# Changing a nanobody's interface with a Marinomonas Hpt domain protein

Target, an Hpt domain protein from Marinomonas (possibly one domain of it): MIDHAHLDSLIQLLGKDTINTIRLEFVDDSNEKMAQLMQAWEKRDHQELRQVSHSLKSASLNMAMQVFAKQCQLIETAATQHSEQGMQAIIDGLPAIHQASLDELEAYFL

Starting nanobody: EVQLVESGGGLVQPGGSLRLSCAASGFTLISNFMSWVRQAPGKGLEWIGRIELLDNKDYNPSLQSLVTISRDNSKNTLYLQMNSLRAEDTATYYCARNDRFGDDMEYWGQGTTVTVSS

In silico complex, binder last:
Amino acid sequence: MIDHAHLDSLIQLLGKDTINTIRLEFVDDSNEKMAQLMQAWEKRDHQELRQVSHSLKSASLNMAMQVFAKQCQLIETAATQHSEQGMQAIIDGLPAIHQASLDELEAYFL
Amino acid sequence: EVQLVESGGGLVQPGGSLRLSCAASGFTLISNFMSWVRQAPGKGLEWIGRIELLDNKDYNPSLQSLVTISRDNSKNTLYLQMNSLRAEDTATYYCARNDRFGDDMEYWGQGTTVTVSS
């Protein structure tokens, strides 16, 4: 779930306490964006879906959540193309990947 | 106090190149998402791109071939390299510090003006 080399680089550069503080803020931010993403999909608002998935992808890459960020990229690409093919399956699996990624990230700081 | 000071603007001919600088103080560039934004005369703000943690970059697709964002962490300075400039690239160029996750721009410089004209 997590790019350990990226996370190690961040910790080496900024310190473990700093990265953990950013992680806790990311938990709240990413939960809000997940809700926005689900709402945009429910409305089939492709512009909003593209915007929120792009934002969530960027934030997640910077927190080393490469697997979750890949899912966000797939959603962003599909929304940009106004394609709904396969989208429901990606969105149905997204909460589990999100939570598993947050759990792995948290364990890094225990 | 957070401060951002842009420089390097001026008159350039079509097809020319220009590098803008943004000197940052009051915070460390390497730990922050930073954006470049421009505003053409009489137009709204247009986001150019963002440099993120560990130098990941995200560009406005319509400008991606024109621009490169970089930074020199030892000088705490952000750069915008622009190539193959056209008259429509005439604008005031701003650097900005984004919020923690890159959604909003919280702190802005005063801008530097680029004029592309023959």

The site lay on the target's helices. It combined a hydrophobic patch, including Leu10, Leu13, Leu14 and Ile22, with acidic Glu25 and Asp29 and polar His54, Ser58 and Asn62. The nanobody engaged it with all three binding loops, CDR1, CDR2 and CDR3. Residues are numbered sequentially along each chain, not by an antibody scheme.

All structures and shifts in binding were computed, and none was checked by experiment. Each nanobody mutant was built on and compared with the best design so far, called the reference.

## Ser31→Ile + Leu54→Tyr

Ser31 in CDR1 rested against target Leu14, and Leu54 in CDR2 against target His6, Ser9 and Leu10. The mutant was predicted to bind more weakly. It could not be placed reliably on the target, so crowding by the larger side chains was only a possible cause.

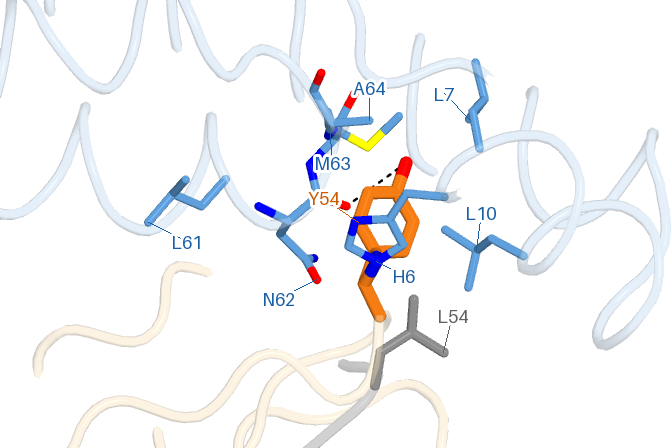
Leu54→Tyr near target His6, Leu10 and Asn62, with the old side chain gray, the new one orange and target residues blue. Dashes in these pictures mark polar contacts in a single prediction; the text follows the consensus of the predictions, so the two can differ.

## Phe33→Leu

The ring of Phe33 in CDR1 lay against target Asn62. Predicted affinity stayed about the same, and the reference was kept. Leucine only grazed that asparagine, which also lost its hydrogen bonds to nanobody Glu52 and the Leu53 backbone, while nanobody Phe101 left target Ile22. The contacts did not explain why these losses cost so little.

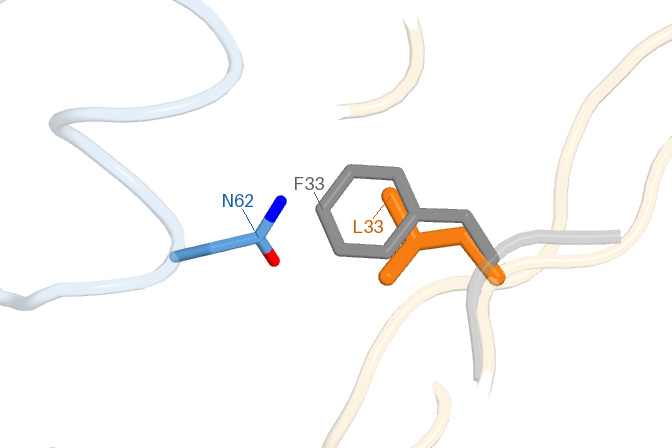
Phe33→Leu beside target Asn62.

## Arg50→Leu + Glu52→Arg

In CDR2, Arg50 hydrogen-bonded to target Ser58 and Glu52 to target Asn62. This pair came out behind in the prediction. No dependable complex emerged, but removing one polar side chain and reversing another's charge may have suited this polar surface poorly.

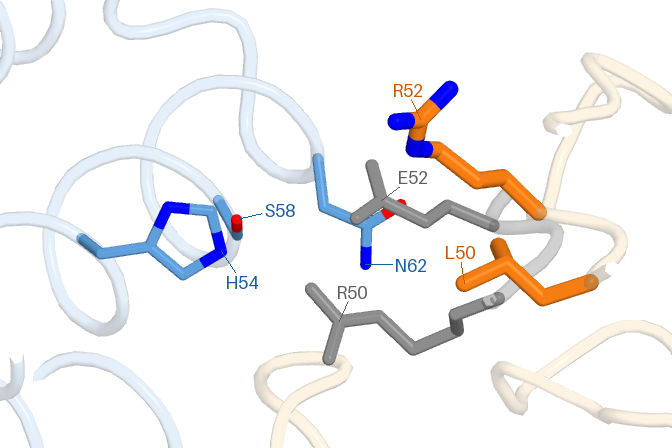
Arg50→Leu + Glu52→Arg with target His54, Ser58 and Asn62.

## Leu54→Lys + Arg100→Trp

Leu54 touched target His6, Ser9 and Leu10, while Arg100 in CDR3 lay against target Ile22 and formed a salt bridge with Glu25. Predicted affinity decreased, and the binding geometry was uncertain. Tryptophan cannot form that bridge, and lysine would bring charge to a partly hydrophobic surface, so either could have contributed.

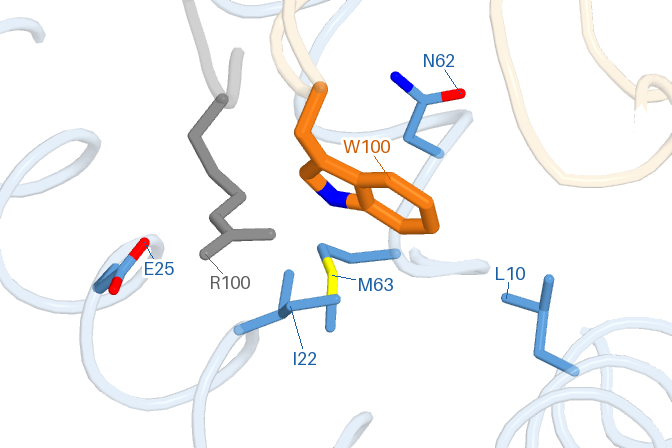
Arg100→Trp near target Ile22 and Glu25.

## Thr28→Ile + Leu54→Met

Thr28 in CDR1 had no lasting partner, whereas Leu54 met target His6, Ser9 and Leu10. By the model, the mutant was less likely to bind. Flexible methionine may have fitted less well than leucine, though the second change and an uncertain placement left this open.

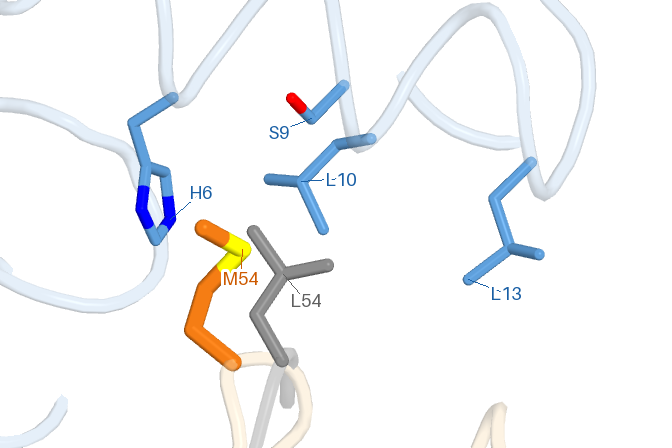
Leu54→Met, overlaid on the reference's pose, with target His6, Ser9, Leu10 and Leu13.

## Ile30→Val + Asn56→Leu

Ile30 in CDR1 contacted target Leu13, and Asn56 in CDR2 only brushed target His6 and Asn62. Predicted affinity increased greatly, and the mutant became the reference. Val30 reached both target Leu13 and Leu14, while Leu56 settled against target Leu61 and Asn62. Better hydrophobic packing probably explained the gain, although the two contributions could not be separated.

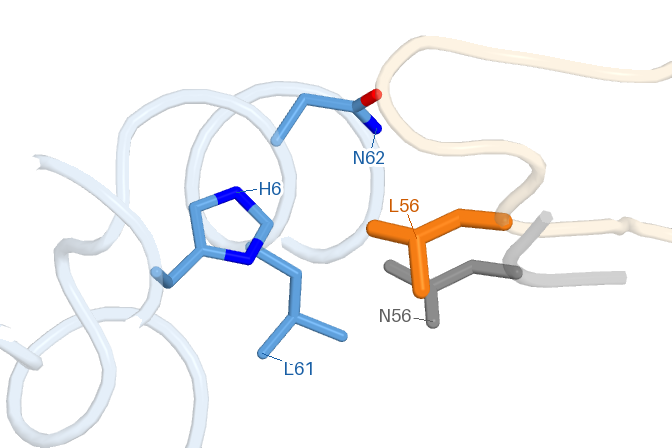
Asn56→Leu with target His6, Leu61 and Asn62.

## Asp99→Ile

Asp99 in CDR3 made no persistent contact with the target. The mutant came out ahead in the prediction and was carried forward. Ile99 found no partner either, but nanobody Leu53 gained contact with target Ile22, and nanobody Arg50 lost its hydrogen bond to target Ser58. The benefit was presumably indirect, perhaps from altered loop shape or less negative charge facing an acidic surface.

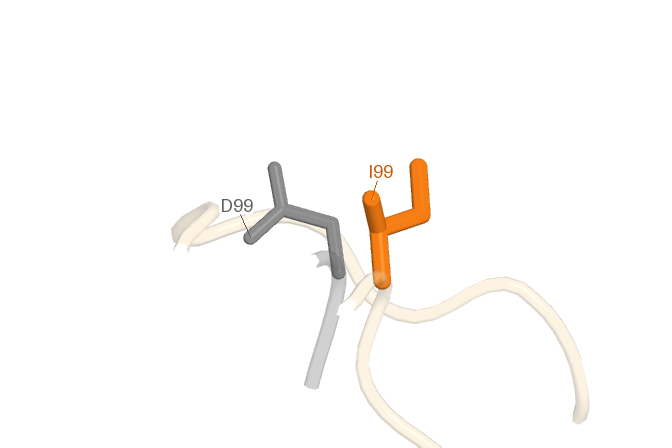
Asp99→Ile, with no target residue near enough to draw.

## Ser31→Arg + Phe101→Arg

Ser31 touched target Leu14. Phe101 in CDR3 nestled among target Ile22, Glu25, Phe26, Asp29, Ala59 and Met63, with a backbone hydrogen bond to Lys33. The mutant was predicted to bind far more weakly. Arg31 still met target Leu14, but Arg101 held only target Ile22 and a salt bridge to Glu25, both of which nanobody Arg100 lost. The bridge had merely changed hands, and probably could not repay the lost aromatic packing.

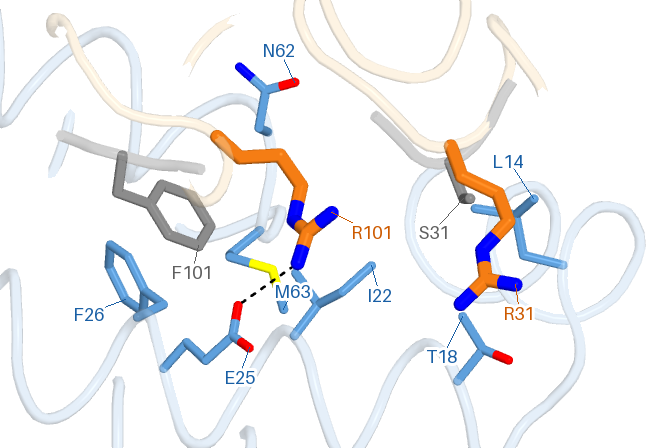
Ser31→Arg + Phe101→Arg near target Leu14, Ile22, Glu25 and Phe26.

## Leu56→Ile

Leu56 lay against target Leu61 and Asn62. With its isomer in place, predicted affinity decreased. Ile56 retained target Asn62 but lost Leu61, suggesting that shape mattered as well as hydrophobicity: leucine branches farther from the backbone, placing more bulk at its tip.

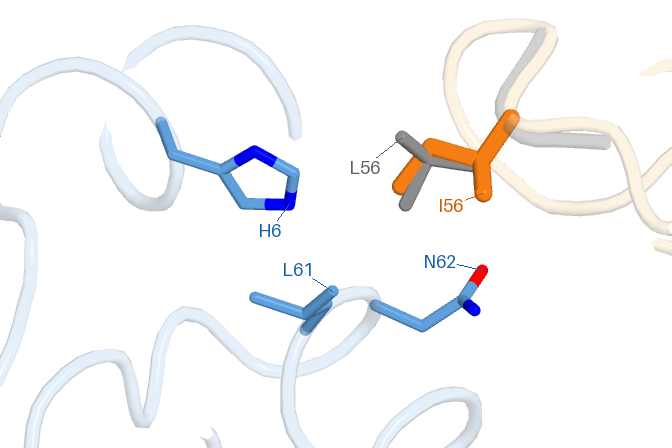
Leu56→Ile beside target His6, Leu61 and Asn62.

## Leu54→Ser + Asp58→Tyr

Leu54 contacted target His6 and Leu10, and Asp58 in CDR2 leaned on and hydrogen-bonded to target His54. The mutant fell far behind in the prediction, with no trustworthy bound arrangement. Serine offers little nonpolar surface and tyrosine lacks a carboxylate, so both interactions may have suffered.

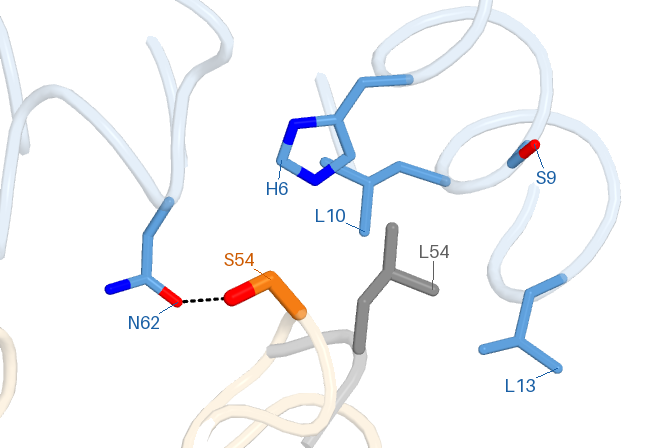
Leu54→Ser near target His6, Ser9 and Leu10.

## Asp104→Glu

Asp104 in CDR3 had no regular target partner. The mutant came out about level in the prediction and was not adopted. Glu104 also lacked a partner, consistent with a change that preserved charge outside the contact surface.

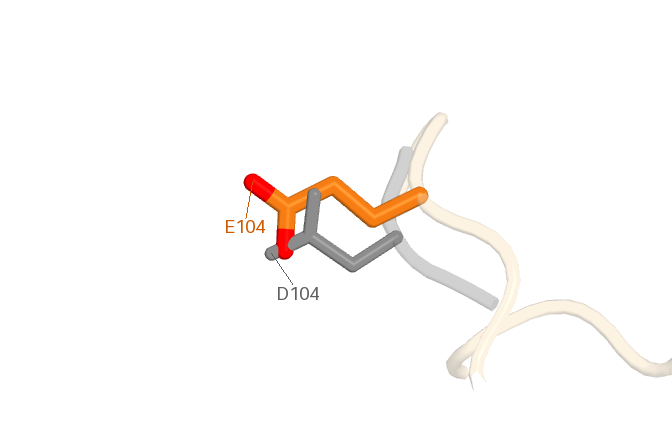
Asp104→Glu, with no target residue within drawing range.

## Leu54→Ile + Asp58→Tyr

In the reference, Leu54 met target His6 and Leu10, and Asp58 bonded to target His54. Predicted affinity decreased sharply. Ile54 touched target His6, Ser9 and Leu10, whereas Tyr58 gave up target His54 and rested on Ser58. Losing the histidine interaction seemed the likelier cause, though neither change was tested alone.

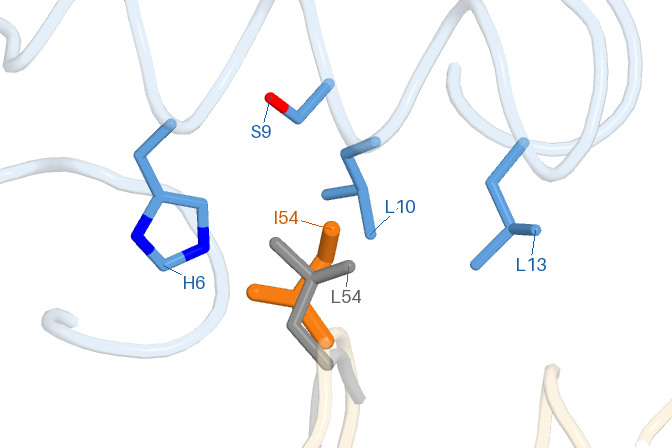
Leu54→Ile with target His6, Ser9, Leu10 and Leu13.

## Asp58→Val + Phe101→His

Asp58 engaged target His54, and Phe101 covered the surface around target Ile22, Phe26 and Ala59. The model made this mutant much less likely to bind and gave it no reliable orientation. Valine's side chain cannot hydrogen-bond, and histidine is smaller and more polar than phenylalanine, so both sites plausibly suffered.

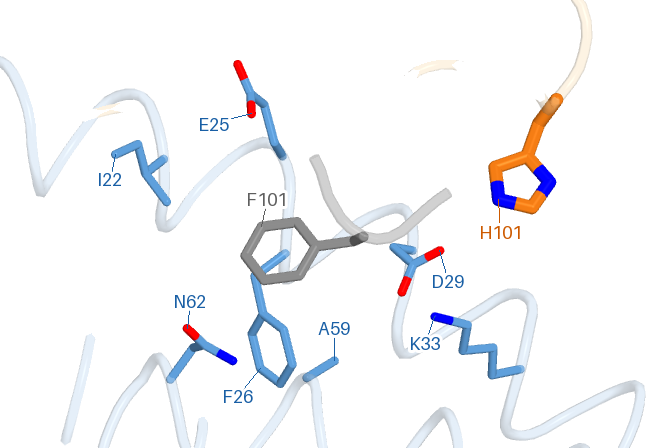
Phe101→His, superimposed on the reference's pose, near target Ile22, Phe26, Asp29 and Ala59.

## Leu56→Glu + Asp58→Asn

Leu56 touched target Leu61 and Asn62, while Asp58 held target His54. Much weaker binding was predicted. Glu56 made no sustained contact, Asn58 only skimmed the histidine, and nanobody Leu53 lost target Ile22. Charge probably suited the leucine's site poorly, and a neutral amide may have been an inadequate substitute for aspartate.

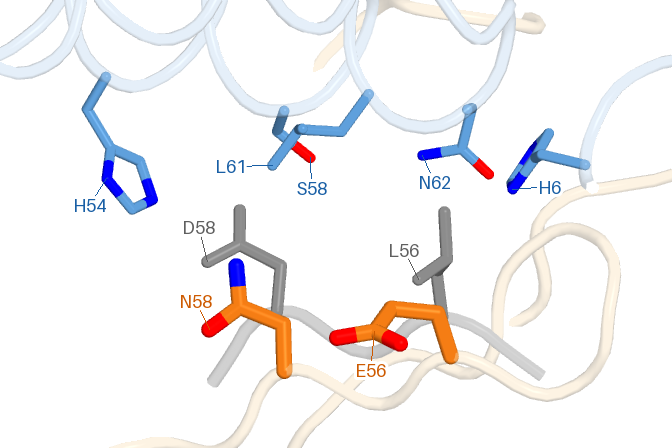
Leu56→Glu + Asp58→Asn near target His54, Leu61 and Asn62.

## Val30→Ile + Leu56→Asn

These changes restored two starting residues, replacing Val30 against target Leu13 and Leu14, and Leu56 against target Leu61 and Asn62. The mutant came out behind in the prediction. Ile30 kept only target Leu14, and Asn56 made glancing contact with target His6, Leu61 and Asn62. This supported the packing explanation for the pair's earlier gain.

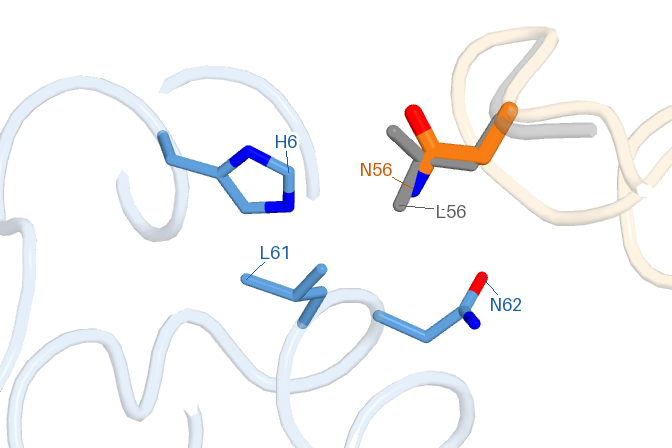
Leu56→Asn with target His6, Leu61 and Asn62.

## Thr28→Glu + Gly102→Arg

Neither Thr28 in CDR1 nor Gly102 in CDR3 consistently touched the target. The mutant was predicted to bind more tightly and became the reference. Glu28 remained unengaged, while Arg102 formed a salt bridge with target Glu32. Recruiting an unused acidic partner was the likely benefit, although a contribution from Glu28 could not be excluded.

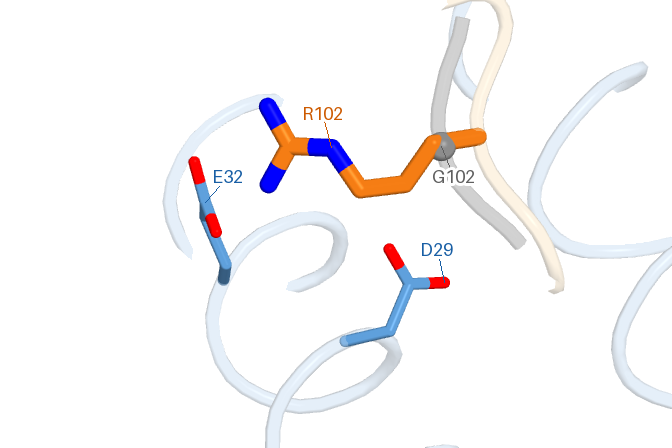
Gly102→Arg near target Asp29 and Glu32.

## Leu53→Asn + Asp58→Phe

Leu53 in CDR2 sat against target Leu10, Ile22 and Asn62, with a backbone hydrogen bond to the last, and Asp58 bonded to target His54. Predicted affinity decreased greatly, and no convincing complex was found. A polar group among hydrophobic residues and a nonpolar ring at a hydrogen-bonding site were both plausible mismatches.

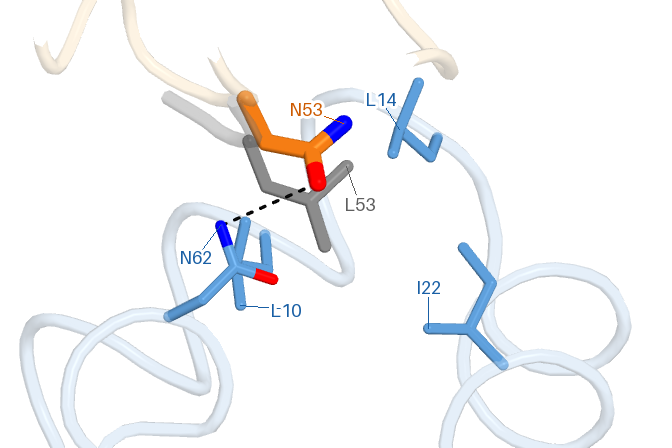
Leu53→Asn among target Leu10, Leu14, Ile22 and Asn62.

## Ser31→Pro + Leu54→Asn

Ser31 rested on target Leu14, and Leu54 on target His6, Ser9 and Leu10. The mutant was less likely to bind, by the model. Pro31 only grazed target Leu14, Thr18 and Ile22, and Asn54 kept just target Leu10. Nanobody Val30 also lost target Leu13. The thinner packing apparently outweighed a new hydrogen bond between nanobody Glu52 and target Ser58.

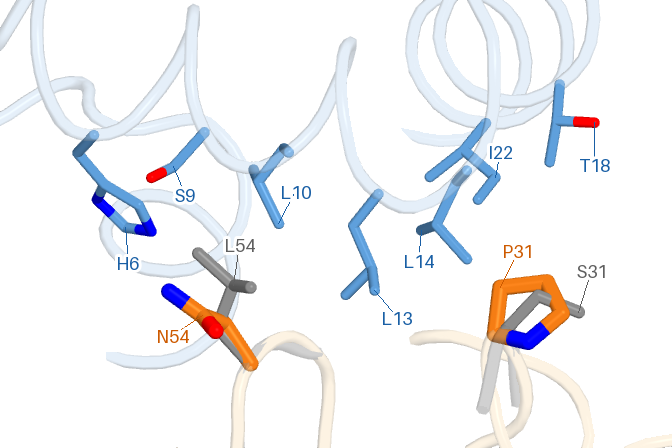
Ser31→Pro + Leu54→Asn near target Leu10, Leu14, Thr18 and Ile22.

## Thr28→Glu + Ile30→Val + Asn56→Leu + Asp99→Ile + Gly102→Arg

The best design carried these five changes and came out far ahead of the start in the prediction, with a confidently modelled interface.

Final nanobody: EVQLVESGGGLVQPGGSLRLSCAASGFELVSNFMSWVRQAPGKGLEWIGRIELLDLKDYNPSLQSLVTISRDNSKNTLYLQMNSLRAEDTATYYCARNIRFRDDMEYWGQGTTVTVSS

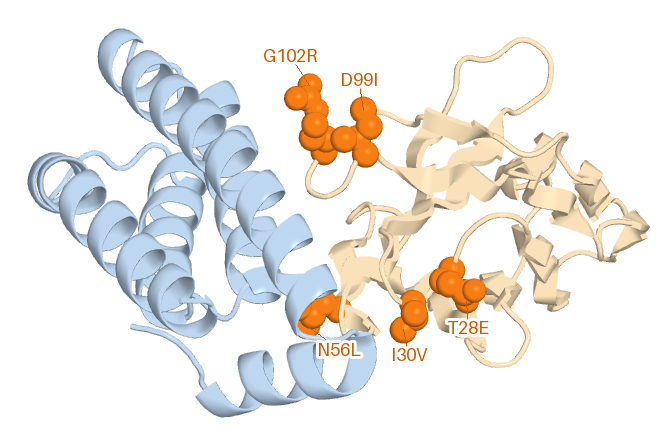
The whole final complex, with the target pale blue, the nanobody pale orange and side chains that differ from the start as orange spheres.

The predictions favored well-fitted hydrophobic side chains across the nanobody's loops: Val30 on target Leu13 and Leu14, Leu53 and Leu54 around target Leu10, Leu56 on target Leu61, and aromatic Phe101 among target Ile22, Phe26, Ala59 and Met63. At position 56, even isoleucine fell short. Away from direct contact, isoleucine was preferred to aspartate at position 99.

Around this packing, they favored matched polar partners: nanobody Asp58 for target His54, Glu52 for target Asn62, and Arg100 and Arg102 for target Glu25 and Glu32, respectively.

They argued against replacing nanobody Leu54, Asp58 or Phe101, or making positions 53 and 56 polar. Every such mutant lost predicted affinity, heavily so whenever Asp58 or Phe101 was involved, although each also carried a second change.